The target is an HNH domain-containing protein from Pseudomonadota, possibly a single domain of it: MNLLIPIHATQPVRRTDISIKSKYTAYKVDLRTDFLKKCGYCGTADYYSGGQRGFHIDHFAPKIKFAHLINEYKNLVYCCPICNLGKSDDWPGDDPKTSFLNDIGYVDPCLPLYLDHIARDKSGQIVALTNLGKYIHTKLKLNLKRRQICWLLDKMESQLQILDKIIAEDEENLELLKAFRLVTKQYLEHIGILKSE

The starting binder is a nanobody: EVQLVESGGGLVQPGGSLRLSCAASGGTISDDSMGWFRQAPGKEREFVAAIWTLMDVTAYADSVKGRFTISADNSKNTAYLQMNSLKPEDTAVYYCAKSAGTGPADWGQGTLVTVSS

Here is the predicted structure of the unmutated complex.
Amino acid sequence: MNLLIPIHATQPVRRTDISIKSKYTAYKVDLRTDFLKKCGYCGTADYYSGGQRGFHIDHFAPKIKFAHLINEYKNLVYCCPICNLGKSDDWPGDDPKTSFLNDIGYVDPCLPLYLDHIARDKSGQIVALTNLGKYIHTKLKLNLKRRQICWLLDKMESQLQILDKIIAEDEENLELLKAFRLVTKQYLEHIGILKSE
Amino acid sequence: EVQLVESGGGLVQPGGSLRLSCAASGGTISDDSMGWFRQAPGKEREFVAAIWTLMDVTAYADSVKGRFTISADNSKNTAYLQMNSLKPEDTAVYYCAKSAGTGPADWGQGTLVTVSS
Repeated sequence: MNLLIPIHATQPVRRTDISIKSKYTAYKVDLRTDFLKKCGYCGTADYYSGGQRGFHIDHFAPKIKFAHLINEYKNLVYCCPICNLGKSDDWPGDDPKTSFLNDIGYVDPCLPLYLDHIARDKSGQIVALTNLGKYIHTKLKLNLKRRQICWLLDKMESQLQILDKIIAEDEENLELLKAFRLVTKQYLEHIGILKSE
Repeated sequence: EVQLVESGGGLVQPGGSLRLSCAASGGTISDDSMGWFRQAPGKEREFVAAIWTLMDVTAYADSVKGRFTISADNSKNTAYLQMNSLKPEDTAVYYCAKSAGTGPADWGQGTLVTVSS
């Protein structure tokens, strides 16, 4: 049975108490916080792409088509460069309130609806669940191996932290030490894969 | 939030077997670690076994290695502890736990295992 993993363990939520700022670029710190330092679309943590400085602010309804929304916080998405460039100014029509039509377009990643279209499989690969999901998956290049590898690295790091805590309570337990070594070896192999991307 | 419910405890004679189950709801077990701990009367809670299903890694306390087997069925969102060759010193309340590493673990309510002749 294929269990599916949500792209976001915790759904990003744009704060409602945001102070109005004159330029959208001034919101980057707020977006980073609200998006939990991860890309809204693919879930990749920003430290894999230069942190806050390397990440982009995407205009969900594109700024070139909808200039009146350029500084609207509710229209901003914290995202990695690959997702931002893949989406670019693509939009299904002329209405900023209609983000998808006939299985073409996008879903705001802050909406639970996003998870109906995009998920991860057991191996950590991002998969499309619907025809709209397939459109998004293709446009944002969600099939790139780095998206899988970065997610797996974060999970292995969490496993190593858990093992380290347990080992601290039972330092001569050979089975725990072997498990730690195995996950560390896998971690280093995945780092090697990421470096060849 | 994730809820964990243990089952399968009971009274068993030395040398017997039991299978404990830990059913999870409100979250998946497929991307985190699952573990079993036990607490005998008057003693501190101790580690028994853990499984990391994403990487297929298991670990056991020395006192149970070779006798206990942890497993998971992701389709049922359930972790298991097969306990064979049970000894009176295995008598304890067994708790399952789910952890994401840096935060507090989610714990079940426990299931009592009594090994007595």

The site is a mostly helical surface running from target Trp151 to Gln186, together with the target's N-terminal segment. In the binder, numbered sequentially rather than by an antibody scheme, Asp31 and Asp32 of CDR1 form salt bridges with target Lys155. Trp52, Leu54 and Met55 of CDR2 lie against the helices, CDR3 reaches target Ile162 and Lys165, and the framework meets target Ile166, Asn173, Glu175 and Leu176.

All structures and binding changes described here are computed, and none has been checked by experiment. Each variant is compared with the template, the most favorable design up to that point, and replacements are always in the binder.

## Variant 1

Asp32Tyr with Ser99Arg is expected to hurt. In the template, Asp32 pairs with target Lys155 and Ser99 rests against target Ile162. The variant cannot be placed reliably, so its contacts are unknown, though either larger side chain might crowd the interface.

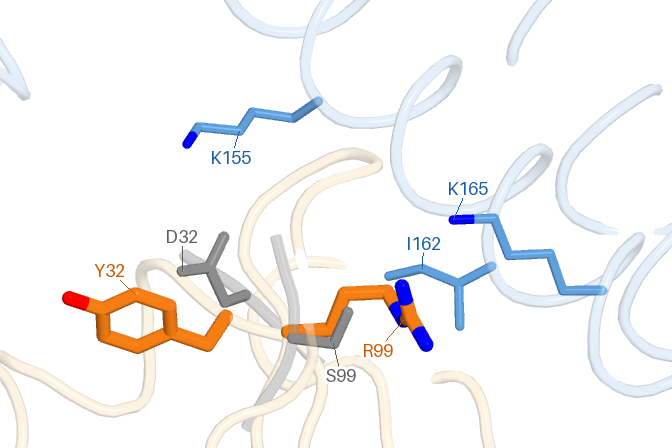
Asp32Tyr and Ser99Arg are overlaid on the template's pose near target Lys155, Ile162 and Lys165, with old side chains gray, new ones orange and target residues blue. Here and below, any dashes link polar atoms that lie close in one sampled model; the discussion ignores those that don't recur across predictions.

## Variant 2

With Asp32Pro, predicted affinity is lower and the binding geometry is uncertain. Proline cannot form the salt bridge to target Lys155, but it also restricts the backbone and may distort CDR1.

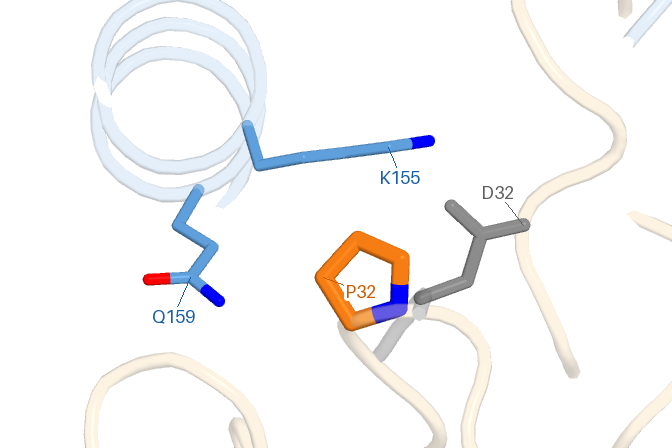
Asp32Pro is overlaid on the template's pose beside target Lys155 and Gln159.

## Variant 3

Trp52Phe with Thr102Ala is predicted to stabilize the complex. Phe52 keeps tryptophan's contacts with target Gln159 and Leu163 and adds Ile162. Where Thr102 only grazes target Gln161 and Lys165, Ala102 forms backbone hydrogen bonds to both, and framework Phe37 now meets target Ile166. Smaller side chains may allow a closer fit, although their contributions cannot be separated. This becomes the template.

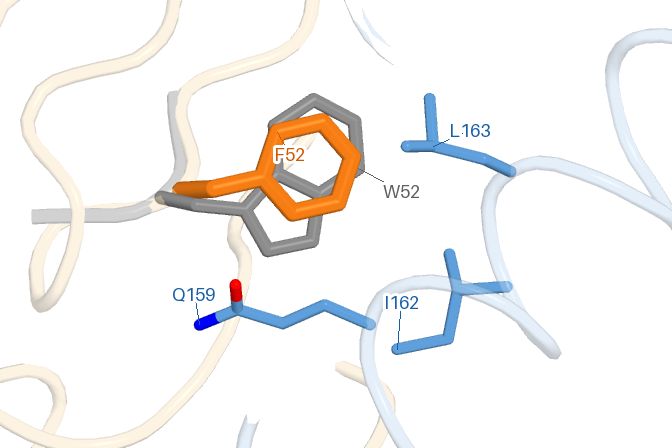
Trp52Phe is shown with target Gln159, Ile162 and Leu163.

## Variant 4

Ser33Asn leaves predicted affinity essentially unchanged. Asparagine lies against target Ile162, which serine only brushes, but a polar amide probably gains little from a hydrocarbon neighbor. The template keeps serine.

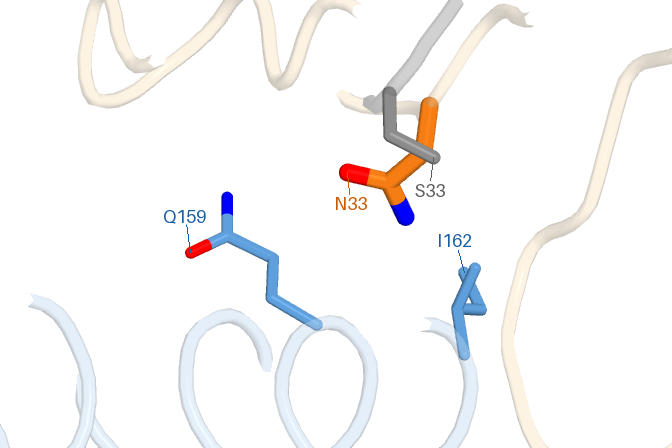
Ser33Asn is shown with target Gln159 and Ile162.

## Variant 5

Predicted affinity decreases sharply with Phe52Tyr, and no dependable binding arrangement emerges. Phe52 sits against target Gln159, Ile162 and Leu163. Tyrosine adds only a hydroxyl, which may be costly to bury in these largely nonpolar surroundings.

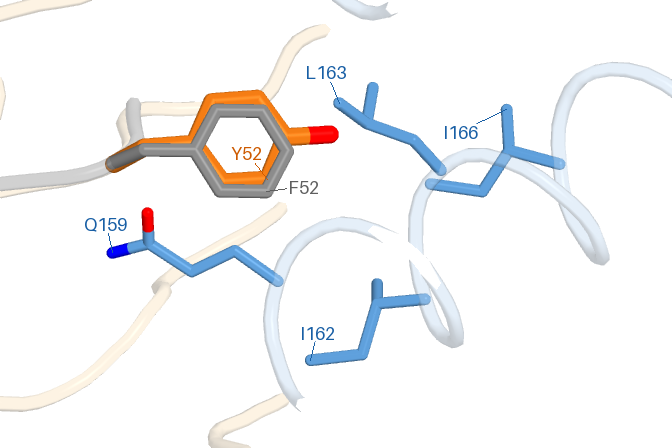
Phe52Tyr is shown with target Gln159, Ile162, Leu163 and Ile166.

## Variant 6

Asp32Pro, now in the Phe52 template, is again predicted to be harmful, with the complex poorly defined. The bridge to target Lys155 is again impossible, and the rigid ring may misplace neighboring Asp31 as well.

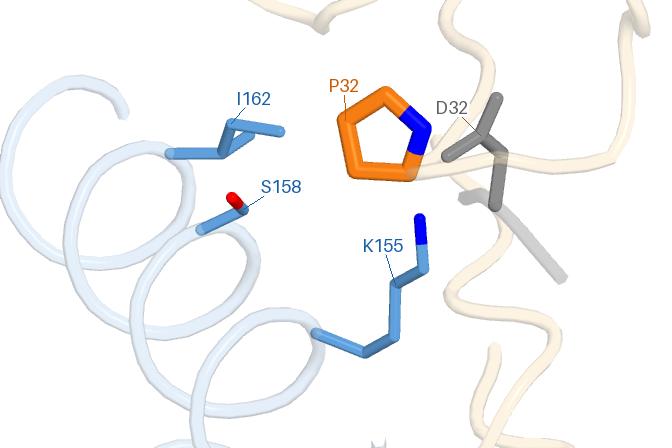
Asp32Pro is shown with target Lys155, Ser158 and Ile162.

## Variant 7

Together, Asp31Gly, Ser33Arg and Val57Ile are expected to hurt greatly. Glycine removes a side chain that touches target Ile5 and Trp151 and pairs with Lys155. Arginine brings bulk and charge near target Ile162, while isoleucine enlarges a residue already against target Ala179 and Leu182. With no trustworthy model of the complex, the cause remains open.

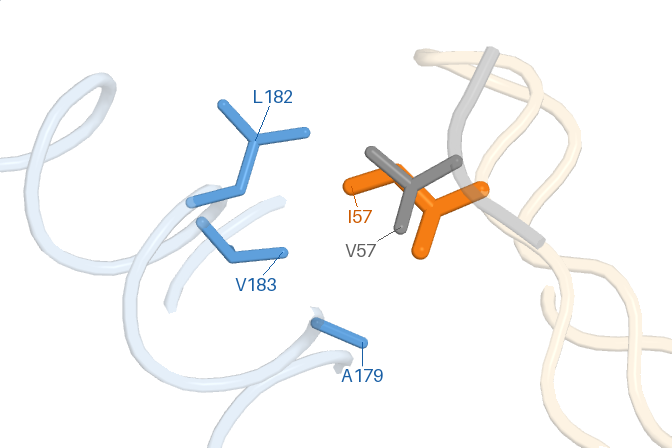
Val57Ile is shown with target Ala179, Leu182 and Val183.

## Variant 8

Thr28Met, Met55His and Gly101His are predicted to destabilize the complex severely, leaving its geometry unresolved. In the template, Thr28 skims target Leu3, Met55 contacts target Met156 and Gln186, and the Gly101 backbone hydrogen-bonds to target Lys165. A histidine ring might fit poorly in place of either flexible methionine or tiny glycine.

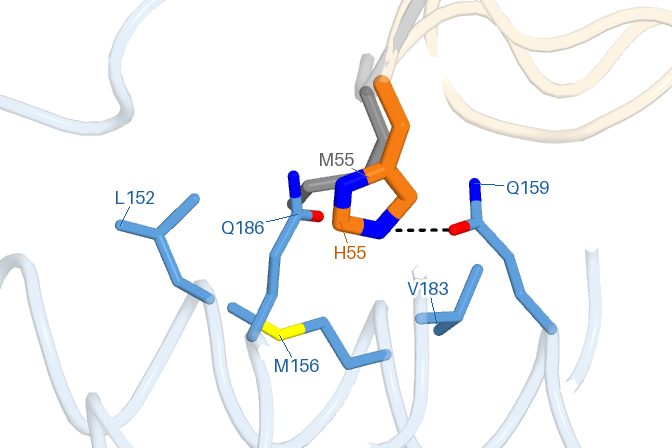
Met55His is shown with target Leu152, Met156, Gln159, Val183 and Gln186.

## Variant 9

Predicted affinity is higher with Thr53Val, Met55Gln and Pro104Phe. Gln55 retains methionine's contacts with target Met156 and Gln186 and adds a hydrogen bond to Gln159. Phe104 reaches target Ile162, whereas proline has no lasting partner, and neither residue at 53 has one.

Binder Val57 and Asp62 gain contacts with target Val183 and Asn173, respectively. The Phe37 and Ser99 contacts lapse, as does Ala102's hydrogen bond to target Gln161. The new amide and ring plausibly outweigh these losses, and all three replacements enter the template.

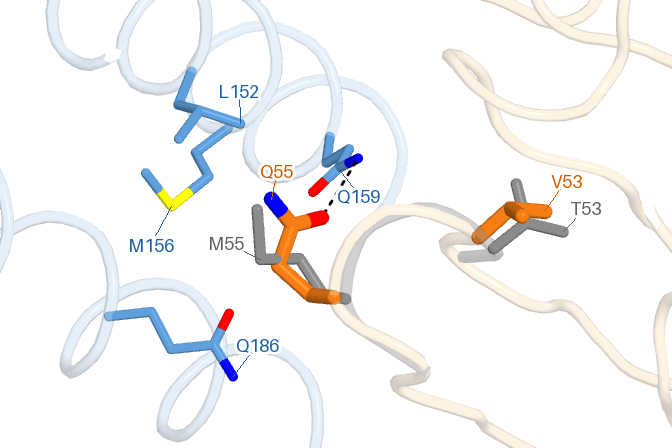
Met55Gln and Thr53Val are shown with target Leu152, Met156, Gln159 and Gln186.

## Variant 10

Asp32Ala is expected to help. In this template Asp32 no longer holds a stable target contact, and alanine makes none either, so the effect seems indirect. Phe52 gains target Val183 and Gln55 hydrogen-bonds to target Gln186. Meanwhile, Gln55 leaves target Met156, Val57 leaves Val183, and Asp31 loses a backbone hydrogen bond to Lys155. Alanine may remove an unneeded charge without proline's backbone constraint, and it is carried forward.

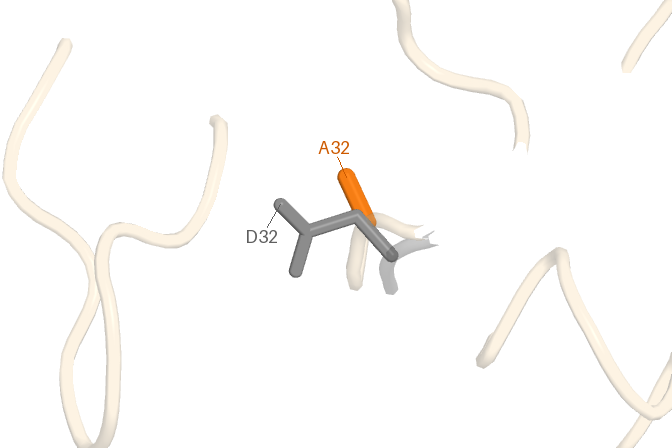
Asp32Ala is shown with no target residue close enough to draw.

## Variant 11

Val57Ala with Phe104Ile gives much lower predicted affinity. Ala57 no longer reaches target Leu182, and Ile104 gives up target Ile162 for a glancing contact with Lys165. The binder shifts, forming new contacts through Ser33, Phe37 and Phe52 while losing others with target Gln161, Asn173 and Val183. These gains apparently cannot offset the lost hydrophobic packing.

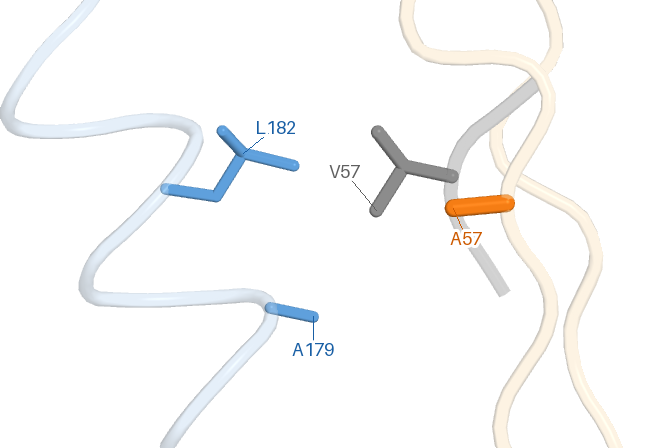
Val57Ala is shown with target Ala179 and Leu182.

## Variant 12

Leu54Glu with Gln55Tyr is predicted to be very harmful, and the binder's position is in doubt. Leu54 lies against target Trp151 and Lys155, and Gln55 hydrogen-bonds to target Gln159 and Gln186. Glutamate could in principle pair with the lysine, but probably suits the tryptophan poorly, while tyrosine cannot reproduce the amide's bonding.

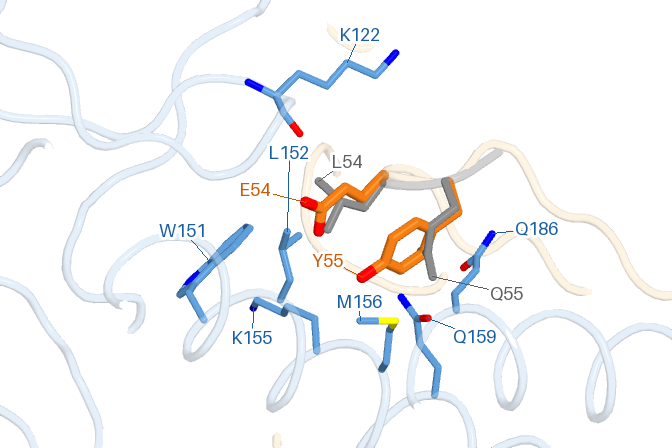
Leu54Glu and Gln55Tyr are overlaid on the template's pose near target Trp151, Lys155, Gln159 and Gln186.

## Variant 13

With Asp31Pro and Ala102Ser, predicted affinity decreases greatly. Pro31 still touches target Ile5, Trp151 and Lys155, but the salt bridge is gone. Ser102 keeps alanine's contacts and adds a hydrogen bond to target Gln161. Elsewhere, contacts form with target Leu152, Ser158 and Leu176 and lapse with Asn173 and Val183. The missing charge pair is a likely cause, although it is not tested alone.

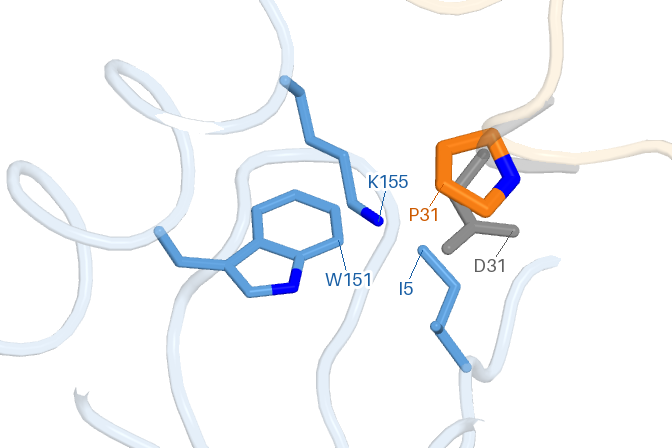
Asp31Pro is shown with target Ile5, Trp151 and Lys155.

## Variant 14

Predicted affinity increases with Ser30Met and Ser33Ala. Ser30 only grazes target Ile5, whereas methionine extends across target Leu3, Leu4, Ile5 and Lys122. Ala33 remains at the fringe of target Ile162, and Phe52 loses target Val183. Covering the nonpolar N-terminal segment is the likelier source of the gain, though the replacements are not separated. Both join the template.

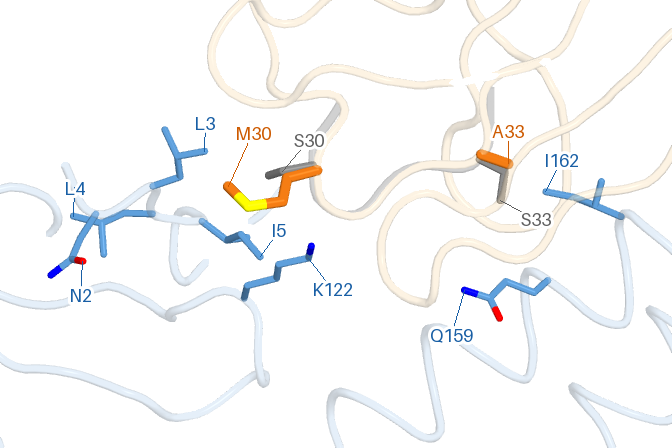
Ser30Met and Ser33Ala are shown with target Leu3, Leu4, Ile5, Lys122, Gln159 and Ile162.

## Variant 15

Phe52Tyr, in this newer template, is predicted to destabilize the complex strongly. Tyrosine keeps target Gln159 but loses Ile162 and Leu163, and Gln55 loses its hydrogen bond to target Gln186. This supports the inference that the hydroxyl keeps the ring from settling against the nonpolar surface.

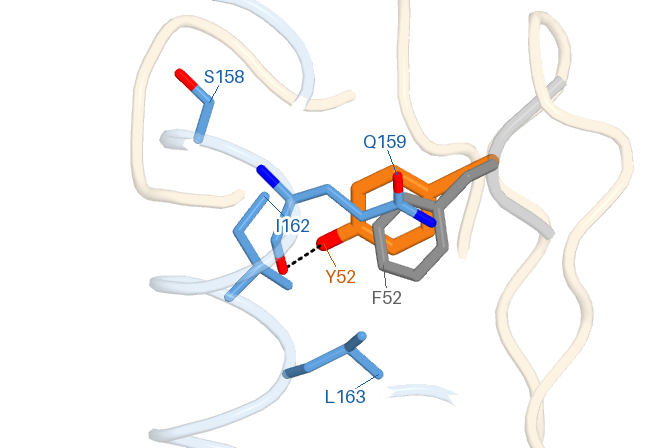
Phe52Tyr is shown with target Ser158, Gln159, Ile162 and Leu163.

## Variant 16

Phe52Ser, Leu54Met and Ala102Val are expected to hurt badly, and yield no credible placement. Serine is probably too small and polar to cover target Ile162 and Leu163. Methionine also changes the shape presented to target Trp151, and branched valine may crowd the backbone hydrogen bond to target Lys165.

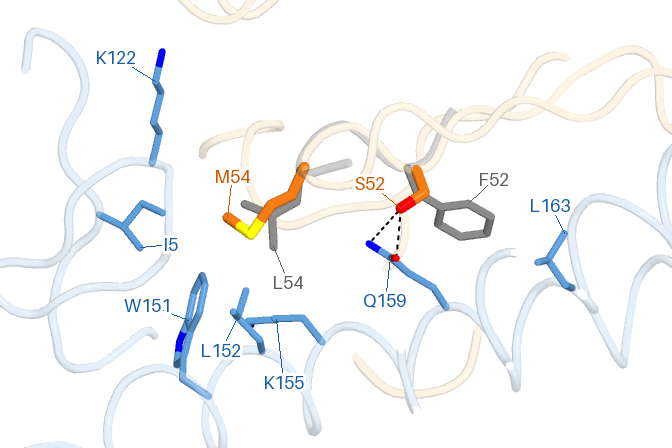
Phe52Ser and Leu54Met are shown with target Trp151, Lys155, Gln159 and Leu163.

## Variant 17

Predicted affinity is far lower with Phe52Leu, Leu54Ala and Gly101Thr, and the complex is again uncertain. The first two reduce the hydrophobic surface offered to target Ile162, Leu163 and Trp151. Threonine adds bulk where glycine skirts target Ser158 and Ile162. Any of these could contribute.

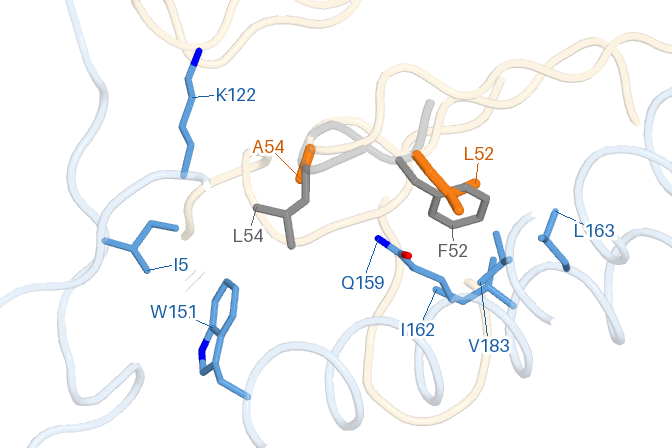
Phe52Leu and Leu54Ala are shown with target Trp151, Gln159, Ile162 and Leu163.

## The resulting design

Variant 14 is the best design overall, with a confidently modelled interface and much higher predicted affinity than the start. It carries Ser30Met, Asp32Ala, Ser33Ala, Trp52Phe, Thr53Val, Met55Gln, Thr102Ala and Pro104Phe.

Its sequence is: EVQLVESGGGLVQPGGSLRLSCAASGGTIMDAAMGWFRQAPGKEREFVAAIFVLQDVTAYADSVKGRFTISADNSKNTAYLQMNSLKPEDTAVYYCAKSAGAGFADWGQGTLVTVSS

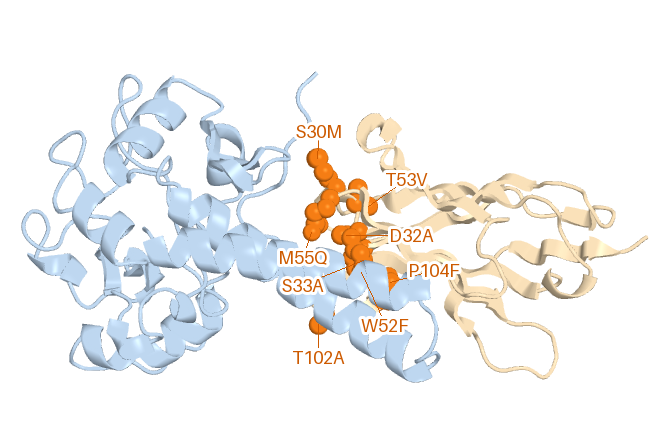
The whole final complex is shown with the target pale blue, the binder pale orange and side chains that differ from the start as orange spheres.

## What the target favors

The predictions favor a hydrophobic core of binder contacts: Phe52 against target Ile162 and Leu163, Phe104 against Ile162, Leu54 against Trp151, Val57 against Leu182, and Met30 across the N-terminal segment. Polar partners complement it, with Asp31 pairing with target Lys155, Gln55 bonding to Gln159 and Gln186, and the Ala102 backbone bonding to Lys165.

The framework contributes throughout, although it is never varied. Phe47 meets target Ile166 and Leu176, the Tyr60 backbone bonds to Asn173, and Lys65 pairs with Glu175. Binder Asp62 sits near the like charge of target Asp170, a possible liability left untested.

The clearest replacements to avoid are tyrosine at 52 and proline at 32, where alanine is favored, since each is predicted to be harmful alone in two templates. Combined replacements argue, less firmly, against removing the charge at 31, shrinking the hydrophobic residues at 52, 54, 57 and 104, placing rings at 55, or enlarging Gly101.